# Mutations in a minibinder against a STAS/SEC14 domain-containing protein

The target was a STAS/SEC14 domain-containing protein from Desulfosarcina.

Target sequence: MQLSEFKAAGNVLTLEVREEIRKARFKAICEDMDRATAALGTVRLVLVMRHYPSFNSAEDFYDDLRFLRLYDHAIDRVAVVCDRFWKDSWVGIFSLFSGIRMQFFEMTQVRAVTRWIQGN

Starting binder: FDADLLREMRDKFGGLSDEQIDNFSDGDIKFLIILAKWLIFELMENPELTEEEIEDIEQIVIHLAKIVEYRGESTSEIDELFEEYKRERRN

In silico complex, binder last:
């Protein structure tokens, strides 16, 4: 399956989340999700967060939460892979709003991410 | 803004138990301060907010300040900005 924003491997969709999130990219991400879920049913996400600036984390938190709520029925798991420069944790706060299984990993934990996202 | 999501944020932050608040990390609490300040900024600067959204955001800010206070952190940054907002709204 060819997607514009996600890299697909079976039902695992990988997205690199950058510092700059634009309206056009958000729309394309949602279009990819729509296509993938139509073809696959449920998916598992790997979100790779590179050098996420803490100054804008509240708006990004809100936008991320809105995205996950739109696709709550279609997302089985989310692995969040973070750069070591990432200082703030959304895990406790974010989990208040989502029943989706979510786990945080550091960039060096590639094997652990793969094992967890592919597991049962 | 999504009005249903704002309503859910109001309800979730307002309904936290003491145990849930105790379980937040220090980083979580620091983030709640950032979130409250951003929401007050939106109250002050966003002309597109509906009356319902404004009411819900105001309640979210109040809930966040109470959580921060319960954990023993200063709410002065939130309080000062929120009072500035309230003065501007009255005028």
């Amino acid at each position: 399956m060819q997607l514009s924003e996600f890299k697909a491997a079976g039902n695992v969709l990988t997205l690199e989340v950058r510092e700059e999130i634009r309206k056009a990219r958000f729309k394309a991400i949602c279009e990819d999700m729509d296509r993938a879920t139509a073809a696959l049913g449920t998916v598992r996400l790997v979100l790779v967060m590179r050098h996420y600036p803490s100054f804008n984390s509240a708006e990004d938190f809100y936008d991320d939460l809105r995205f996950l709520r739109l696709y709550d029925h279609a997302i089985d798991r989310v692995a969040v892979v973070c750069d070591r420069f990432w200082k703030d944790s959304w895990v406790g706060i974010f989990s208040l709003f989502s029943g989706i299984r979510m786990q945080f990993f550091e960039m060096t934990q590639v094997r652990a991410v793969t094992r967890w996202i592919q597991g049962n | 803004f999504d009005a249903d999501l704002l309503r859910e944020m109001r309800d979730k932050f307002g309904g936290l138990s003491d145990e849930q608040i105790d379980n937040f990390s220090d980083g979580d609490i620091k983030f709640l301060i950032i979130l409250a300040k951003w929401l007050i900024f939106e109250l002050m600067e966003n002309p597109e907010l509906t009356e319902e959204e404004i009411e819900d955001i105001e309640q979210i800010v109040i809930h966040l300040a109470k959580i921060v206070e319960y954990r023993g952190e200063s709410t002065s940054e939130i309080d000062e900005l929120f009072e500035e907002y309230k003065r501007e709204r009255r005028n």

All structures and binding effects described here were predicted by computation, and none was measured.

## Round 1: F31M+I34S+L35F+W38F

These helix 3 mutations left predicted binding about unchanged, and the starting design remained the incumbent. Binder M31 lost packing on target S57 and A58, F38 lost target Y62, and S34 still only grazed the surface. Binder F35 gained packing on target A58, F61 and Y62, which may have offset the losses.

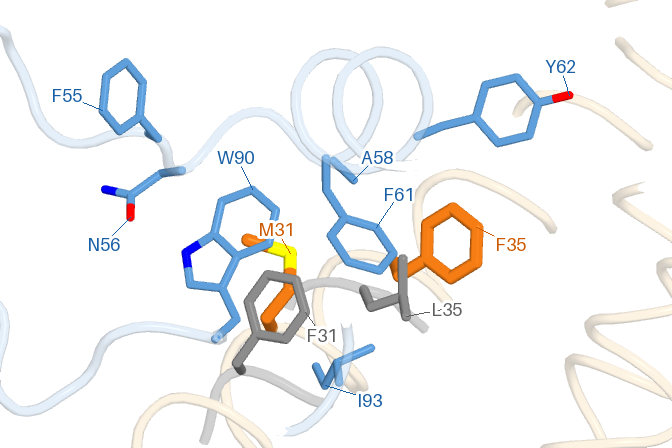
F31M and L35F near target A58, F61, Y62, W90 and I93, with old side chains gray, new ones orange and target residues blue. The close-ups each come from a single predicted structure, whose polar contacts are dashed; the text follows the consensus of the predictions, so the two can differ.

## Round 2: E42Q

E42Q made no appreciable difference to predicted binding and was not kept. Neither glutamate nor its neutral amide made lasting contact with the target from this helix 3 position.

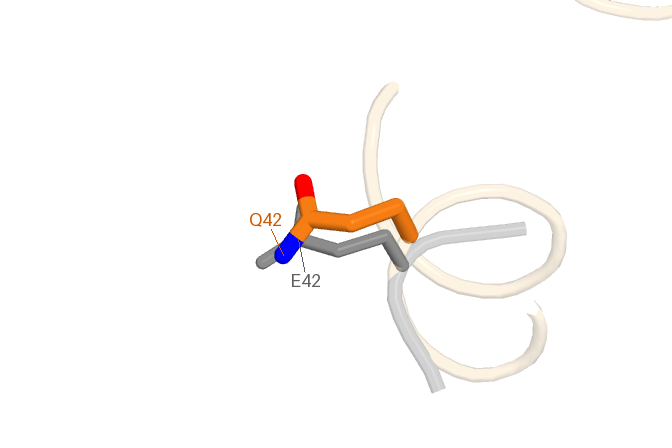
E42Q, with no target residue near enough to be drawn.

## Round 3: D2N+E8K+F13L+L32M

This variant was a far poorer predicted binder and could not be placed reliably on the target. In the incumbent, binder E8 formed a salt bridge with target R69, so lysine may have introduced repulsion. Binder F13 had covered target I93, L96 and F97, L32 had touched target I93, and D2 had made a backbone hydrogen bond to target Y62. No single mutation could be blamed.

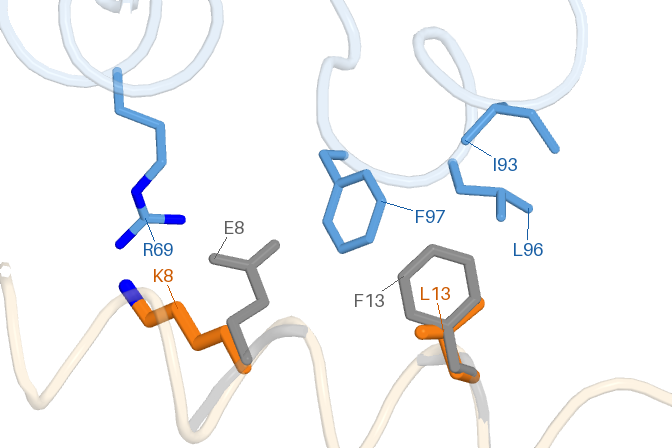
F13L and E8K laid onto the incumbent's pose, beside target R69, I93, L96 and F97.

## Round 4: F1L+L5Q+F13D+L35I

The combination produced a large predicted loss. The binder adopted a different pose in which its positions 1, 5 and 13 lost their steady contacts, while I35 lay against target A58, F61 and W90. Putting polar and charged groups on the hydrophobic face of helix 1 plausibly disfavored its burial.

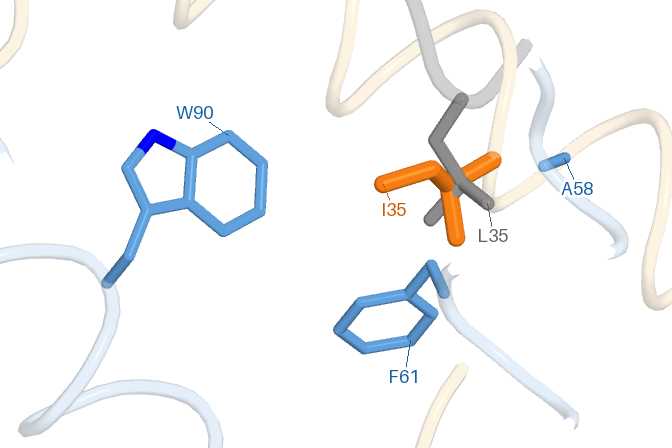
L35I with target A58, F61 and W90.

## Round 5: E8D

E8D scored about level with the incumbent, which stayed in place. The shorter acid in helix 1 kept the salt bridge to target R69 but no longer reached target F97, suggesting that this packing contributed little.

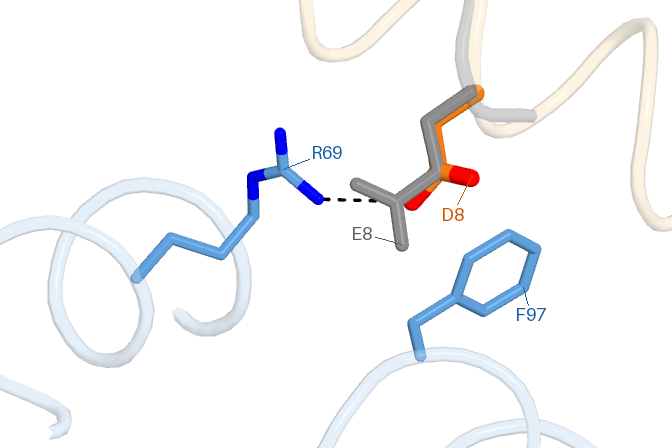
E8D beside target R69 and F97.

## Round 6: F31S

Predicted binding was essentially unchanged by F31S, which was not retained. The helix 3 phenylalanine had contacted target S57, A58, F61, W90 and I93. Serine kept only W90 of these but hydrogen-bonded to the backbone of target S89, possibly compensating for the missing ring.

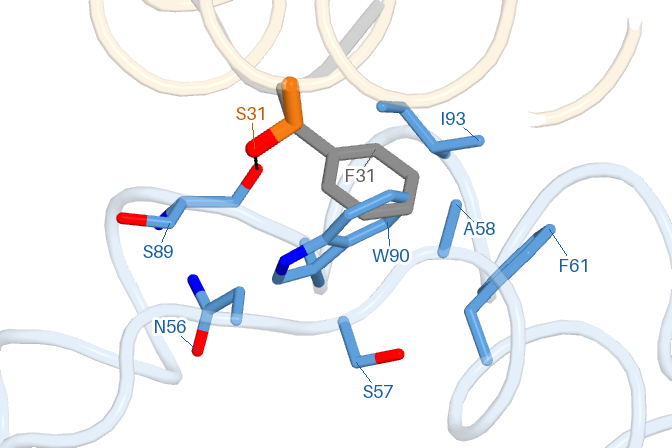
F31S among target S57, A58, F61, S89, W90 and I93.

## Round 7: F1M+E8D+G27P+D28T

Predicted binding was improved, and this variant became the incumbent. In helix 3, binder P27 rested on target F85, D88 and S89, where glycine had made no stable contact. Binder T28 kept the packing on target I93, added target S89, and hydrogen-bonded to the backbones of target D88 and S89. Binder M1 still touched target Y62, and D8 still paired with target R69.

Elsewhere, binder K12 gained a hydrogen bond to the backbone of target L96, binder F13 and F24 lost that leucine, and binder F31 lost target W90. Proline may have stiffened this part of the helix, and threonine removed a negative charge near target D88, but neither was tested alone.

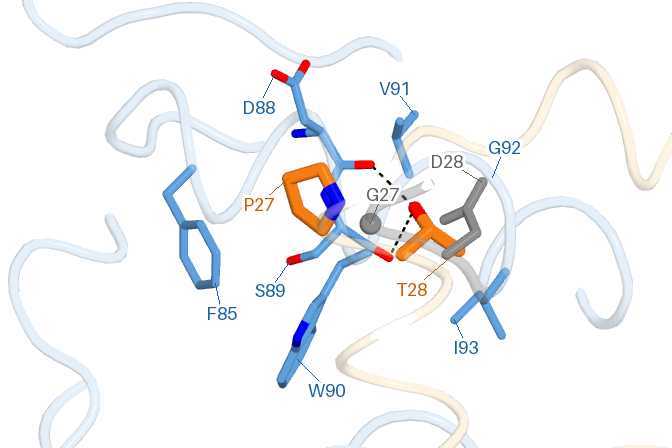
D28T and G27P with target F85, D88, S89 and I93.

## Round 8: L5H

L5H scored far below the incumbent and yielded no reliable pose. The helix 1 leucine had nestled among target Y62, L65, R66 and R69. A flat, polar imidazole probably suited this site poorly, in line with the loss of contact by glutamine in round 4.

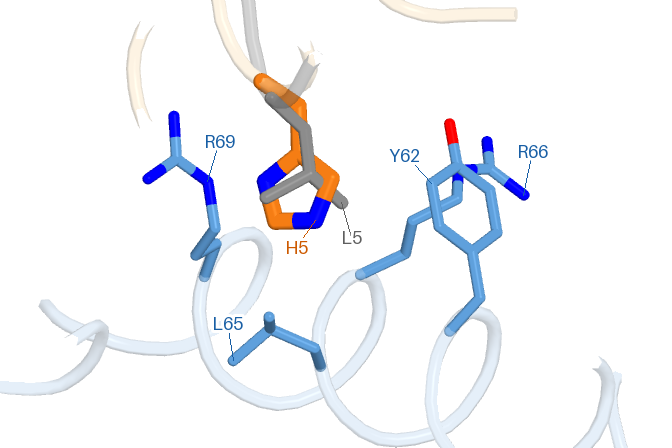
L5H laid onto the incumbent's pose, among target Y62, L65, R66 and R69.

## Round 9: E42Q

On the new incumbent, E42Q again left predicted binding about the same and was dropped. The residue still lacked a stable target contact, and restored packing between binder F31 and target W90 brought no evident benefit.

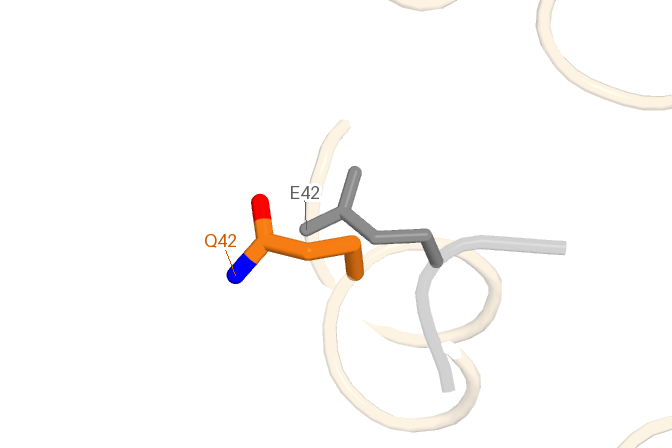
E42Q, with no target residue within drawing distance.

## Round 10: T75V

T75V gave neither a predicted gain nor a loss and was not adopted. It exchanged a hydroxyl for a methyl group at a binder loop position that did not engage the target with either residue.

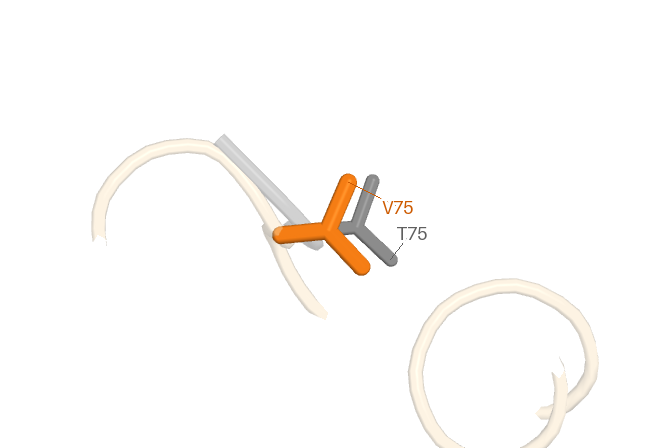
T75V, with no target residue close enough to appear.

## Round 11: F13M

The F13M variant was a comparable predicted binder and did not displace the incumbent. Methionine in helix 1 kept contact with target F97 but lost target I93, so a flexible hydrophobic chain appeared sufficient here.

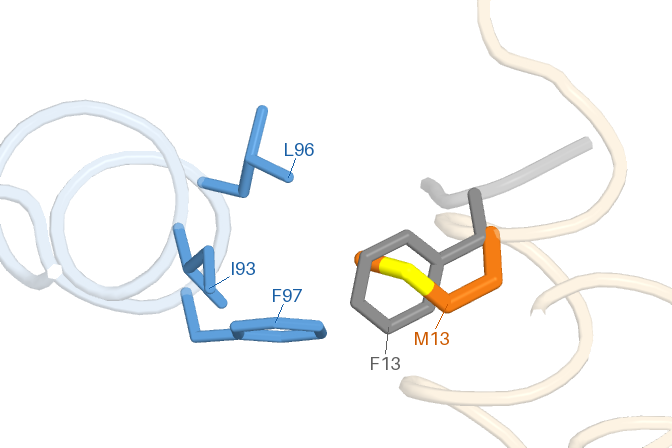
F13M next to target I93, L96 and F97.

## Round 12: D8W+L16M+T28R+W38S

Predicted binding was much weaker with this set. Binder W8 traded the salt bridge for packing on target R69 and F97, while M16 stayed on target L96. Binder R28 packed more broadly but lost the hydrogen bond to target S89, and S38 touched target S57 instead of A58, E59 and Y62. Binder F31 and L35 also lost target A58. Reduced hydrophobic cover there may have outweighed additions such as a salt bridge from binder D2 to target R69, although the mutations were not separated.

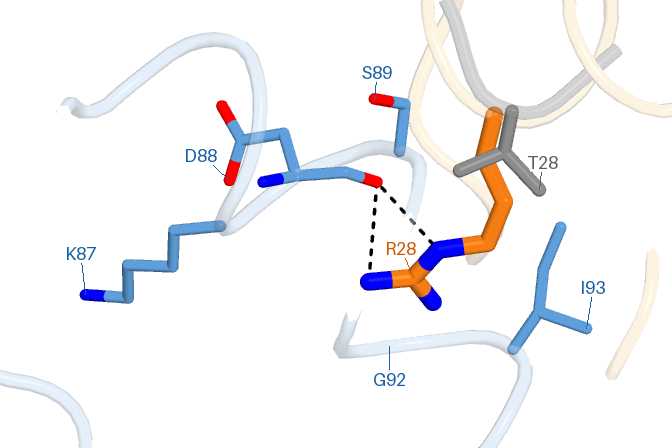
T28R with target K87, D88, S89, G92 and I93.

## Round 13: D2Q

D2Q had little effect on predicted binding and was not carried forward. This N-terminal loop residue retained its backbone hydrogen bond to target Y62 and its packing on target R66, neither of which apparently needed a negative charge.

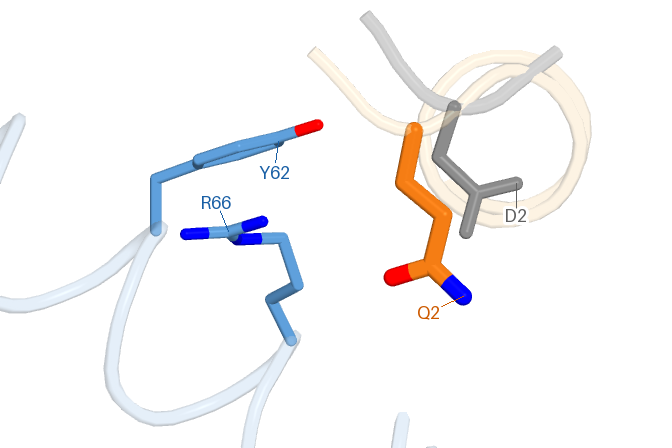
D2Q beside target Y62 and R66.

## Round 14: L6A+D8E+I34L+L35F

Together these mutations reduced predicted binding. In helix 1, binder A6 lost a glancing contact with target Y62, while E8 kept its salt bridge and added target F97. In helix 3, binder L34 reached target N56 and F35 added target F61. Binder P27, however, came away from target F85, D88 and S89, a possible cause of the loss that could not be traced to one mutation.

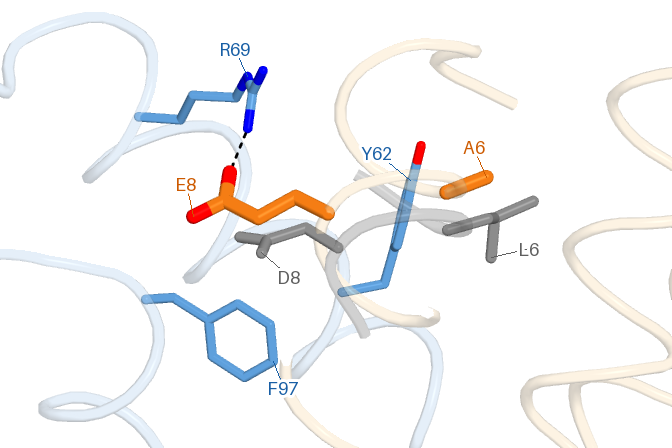
D8E and L6A with target Y62, R69 and F97.

## Round 15: L35F

Alone, L35F scored about the same as the incumbent and was not kept. The ring retained target A58 and added target F61 without evident benefit, suggesting that it had not by itself caused the previous loss.

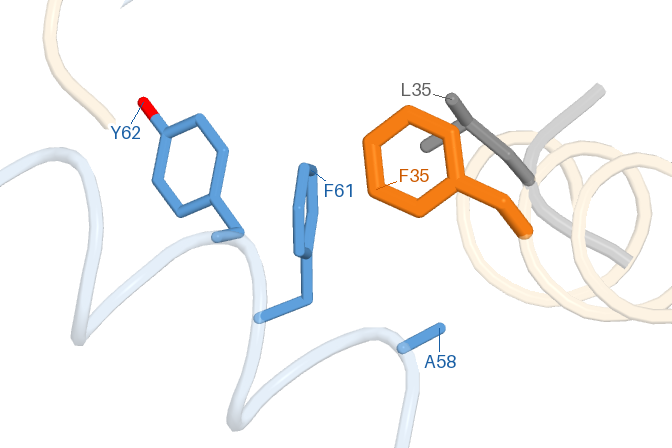
L35F near target A58, F61 and Y62.

## Round 16: W38I

W38I gave a large predicted gain and was carried into the incumbent. The helix 3 tryptophan had lain on target A58, E59 and Y62, whereas isoleucine met target F55, S57 and A58. Binder M9 gained target F61 and L65, and binder D2 formed a salt bridge with target R66. The hydrogen bonds from binder D2 and K12 disappeared, as did packing between binder L5 and target R66.

A compact, branched side chain may have let both helices settle more closely onto the hydrophobic surface. Phenylalanine and serine, also smaller than tryptophan, had brought no gain, though both were tested only alongside other mutations.

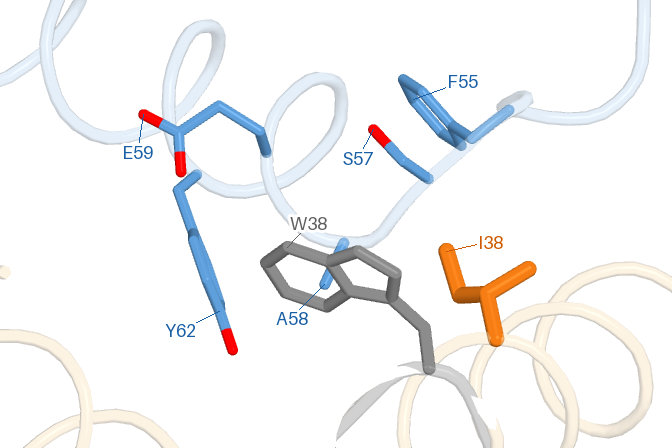
W38I with target F55, S57, A58, E59 and Y62.

## Round 17: M9L

M9L made the design a far poorer predicted binder. Both residues in helix 1 contacted target F61, Y62, L65 and F97, so the contacts did not explain the loss. Unbranched methionine may fit among these side chains in a way that leucine cannot.

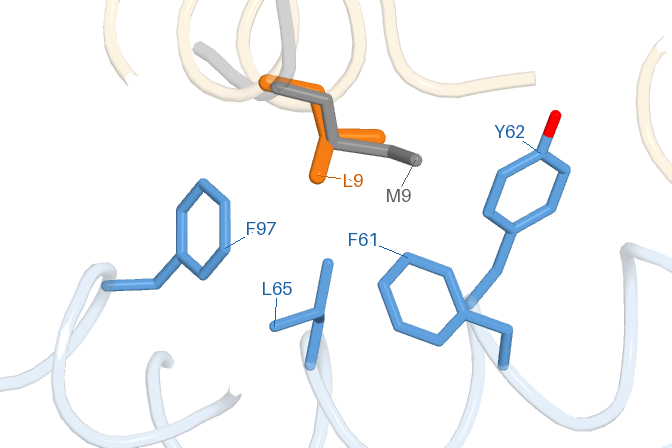
M9L among target F61, Y62, L65 and F97.

## Round 18: K12Y

Predicted binding was sharply reduced by K12Y, and no dependable pose emerged. The helix 1 lysine had rested against target F97, presumably through its flexible aliphatic stem. A bulky, rigid ring may not have fitted the same space.

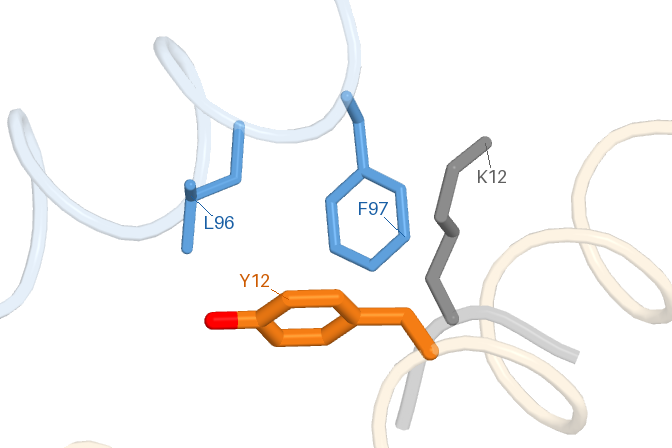
K12Y beside target L96 and F97.

## Round 19: D8S+K30M+F31L+L32R

This variant scored far below the incumbent, and its placement on the target was uncertain. Previously, binder D8 had touched target F97, K30 had grazed target W86, and F31 had sat among target Y52, F55, F61, W86, S89 and I93. Binder L32 had lain on target I93. Burying an arginine there, or removing the ring from the aromatic cluster, could explain the loss, but neither change was isolated.

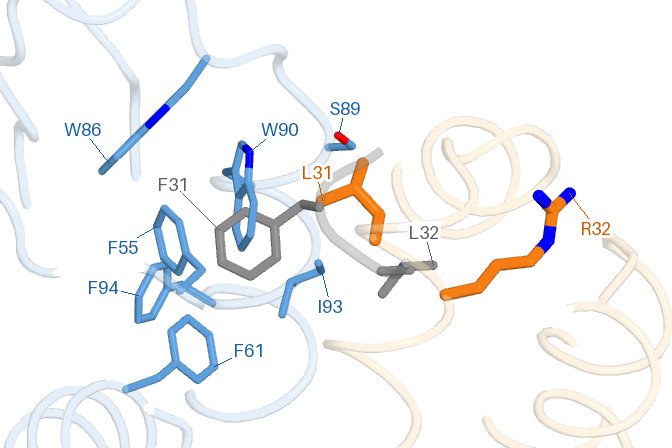
F31L and L32R with target F55, F61, W86, S89 and I93.

## The design carrying F1M+E8D+G27P+D28T+W38I

The best design combined the mutations of rounds 7 and 16. It was a far better predicted binder than the start, and its interface was modelled with confidence.

Final binder: MDADLLRDMRDKFGGLSDEQIDNFSDPTIKFLIILAKILIFELMENPELTEEEIEDIEQIVIHLAKIVEYRGESTSEIDELFEEYKRERRN

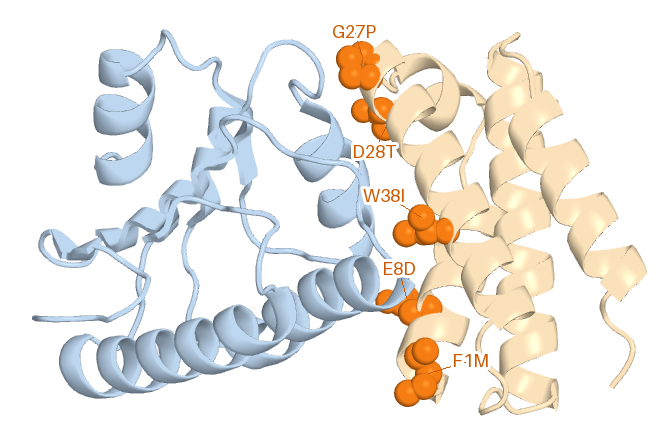
The final complex, with the target pale blue, the binder pale orange and side chains that differ from the start as orange spheres.

## What the target wants from a binder

The predictions favored a hydrophobic helix 1 face against target F61, Y62, L65, L96 and F97, with leucine at binder position 5, methionine at 9, lysine at 12, and phenylalanine or methionine at 13. In helix 3, the clearest preference was for isoleucine over tryptophan at position 38, against target F55, S57 and A58. Binder P27 and T28, favored as part of a combination, ended beside the target stretch from W86 to I93. Binder F31, L32 and L35 completed the nonpolar face, although serine at 31 had been tolerated in the starting design.

The predictions argued against L5H, M9L and K12Y individually and, less conclusively, against charges at binder positions 13 and 32 or changes that dislodged P27. Neutralizing binder D2 or E42, or altering the noncontacting T75, offered no predicted gain.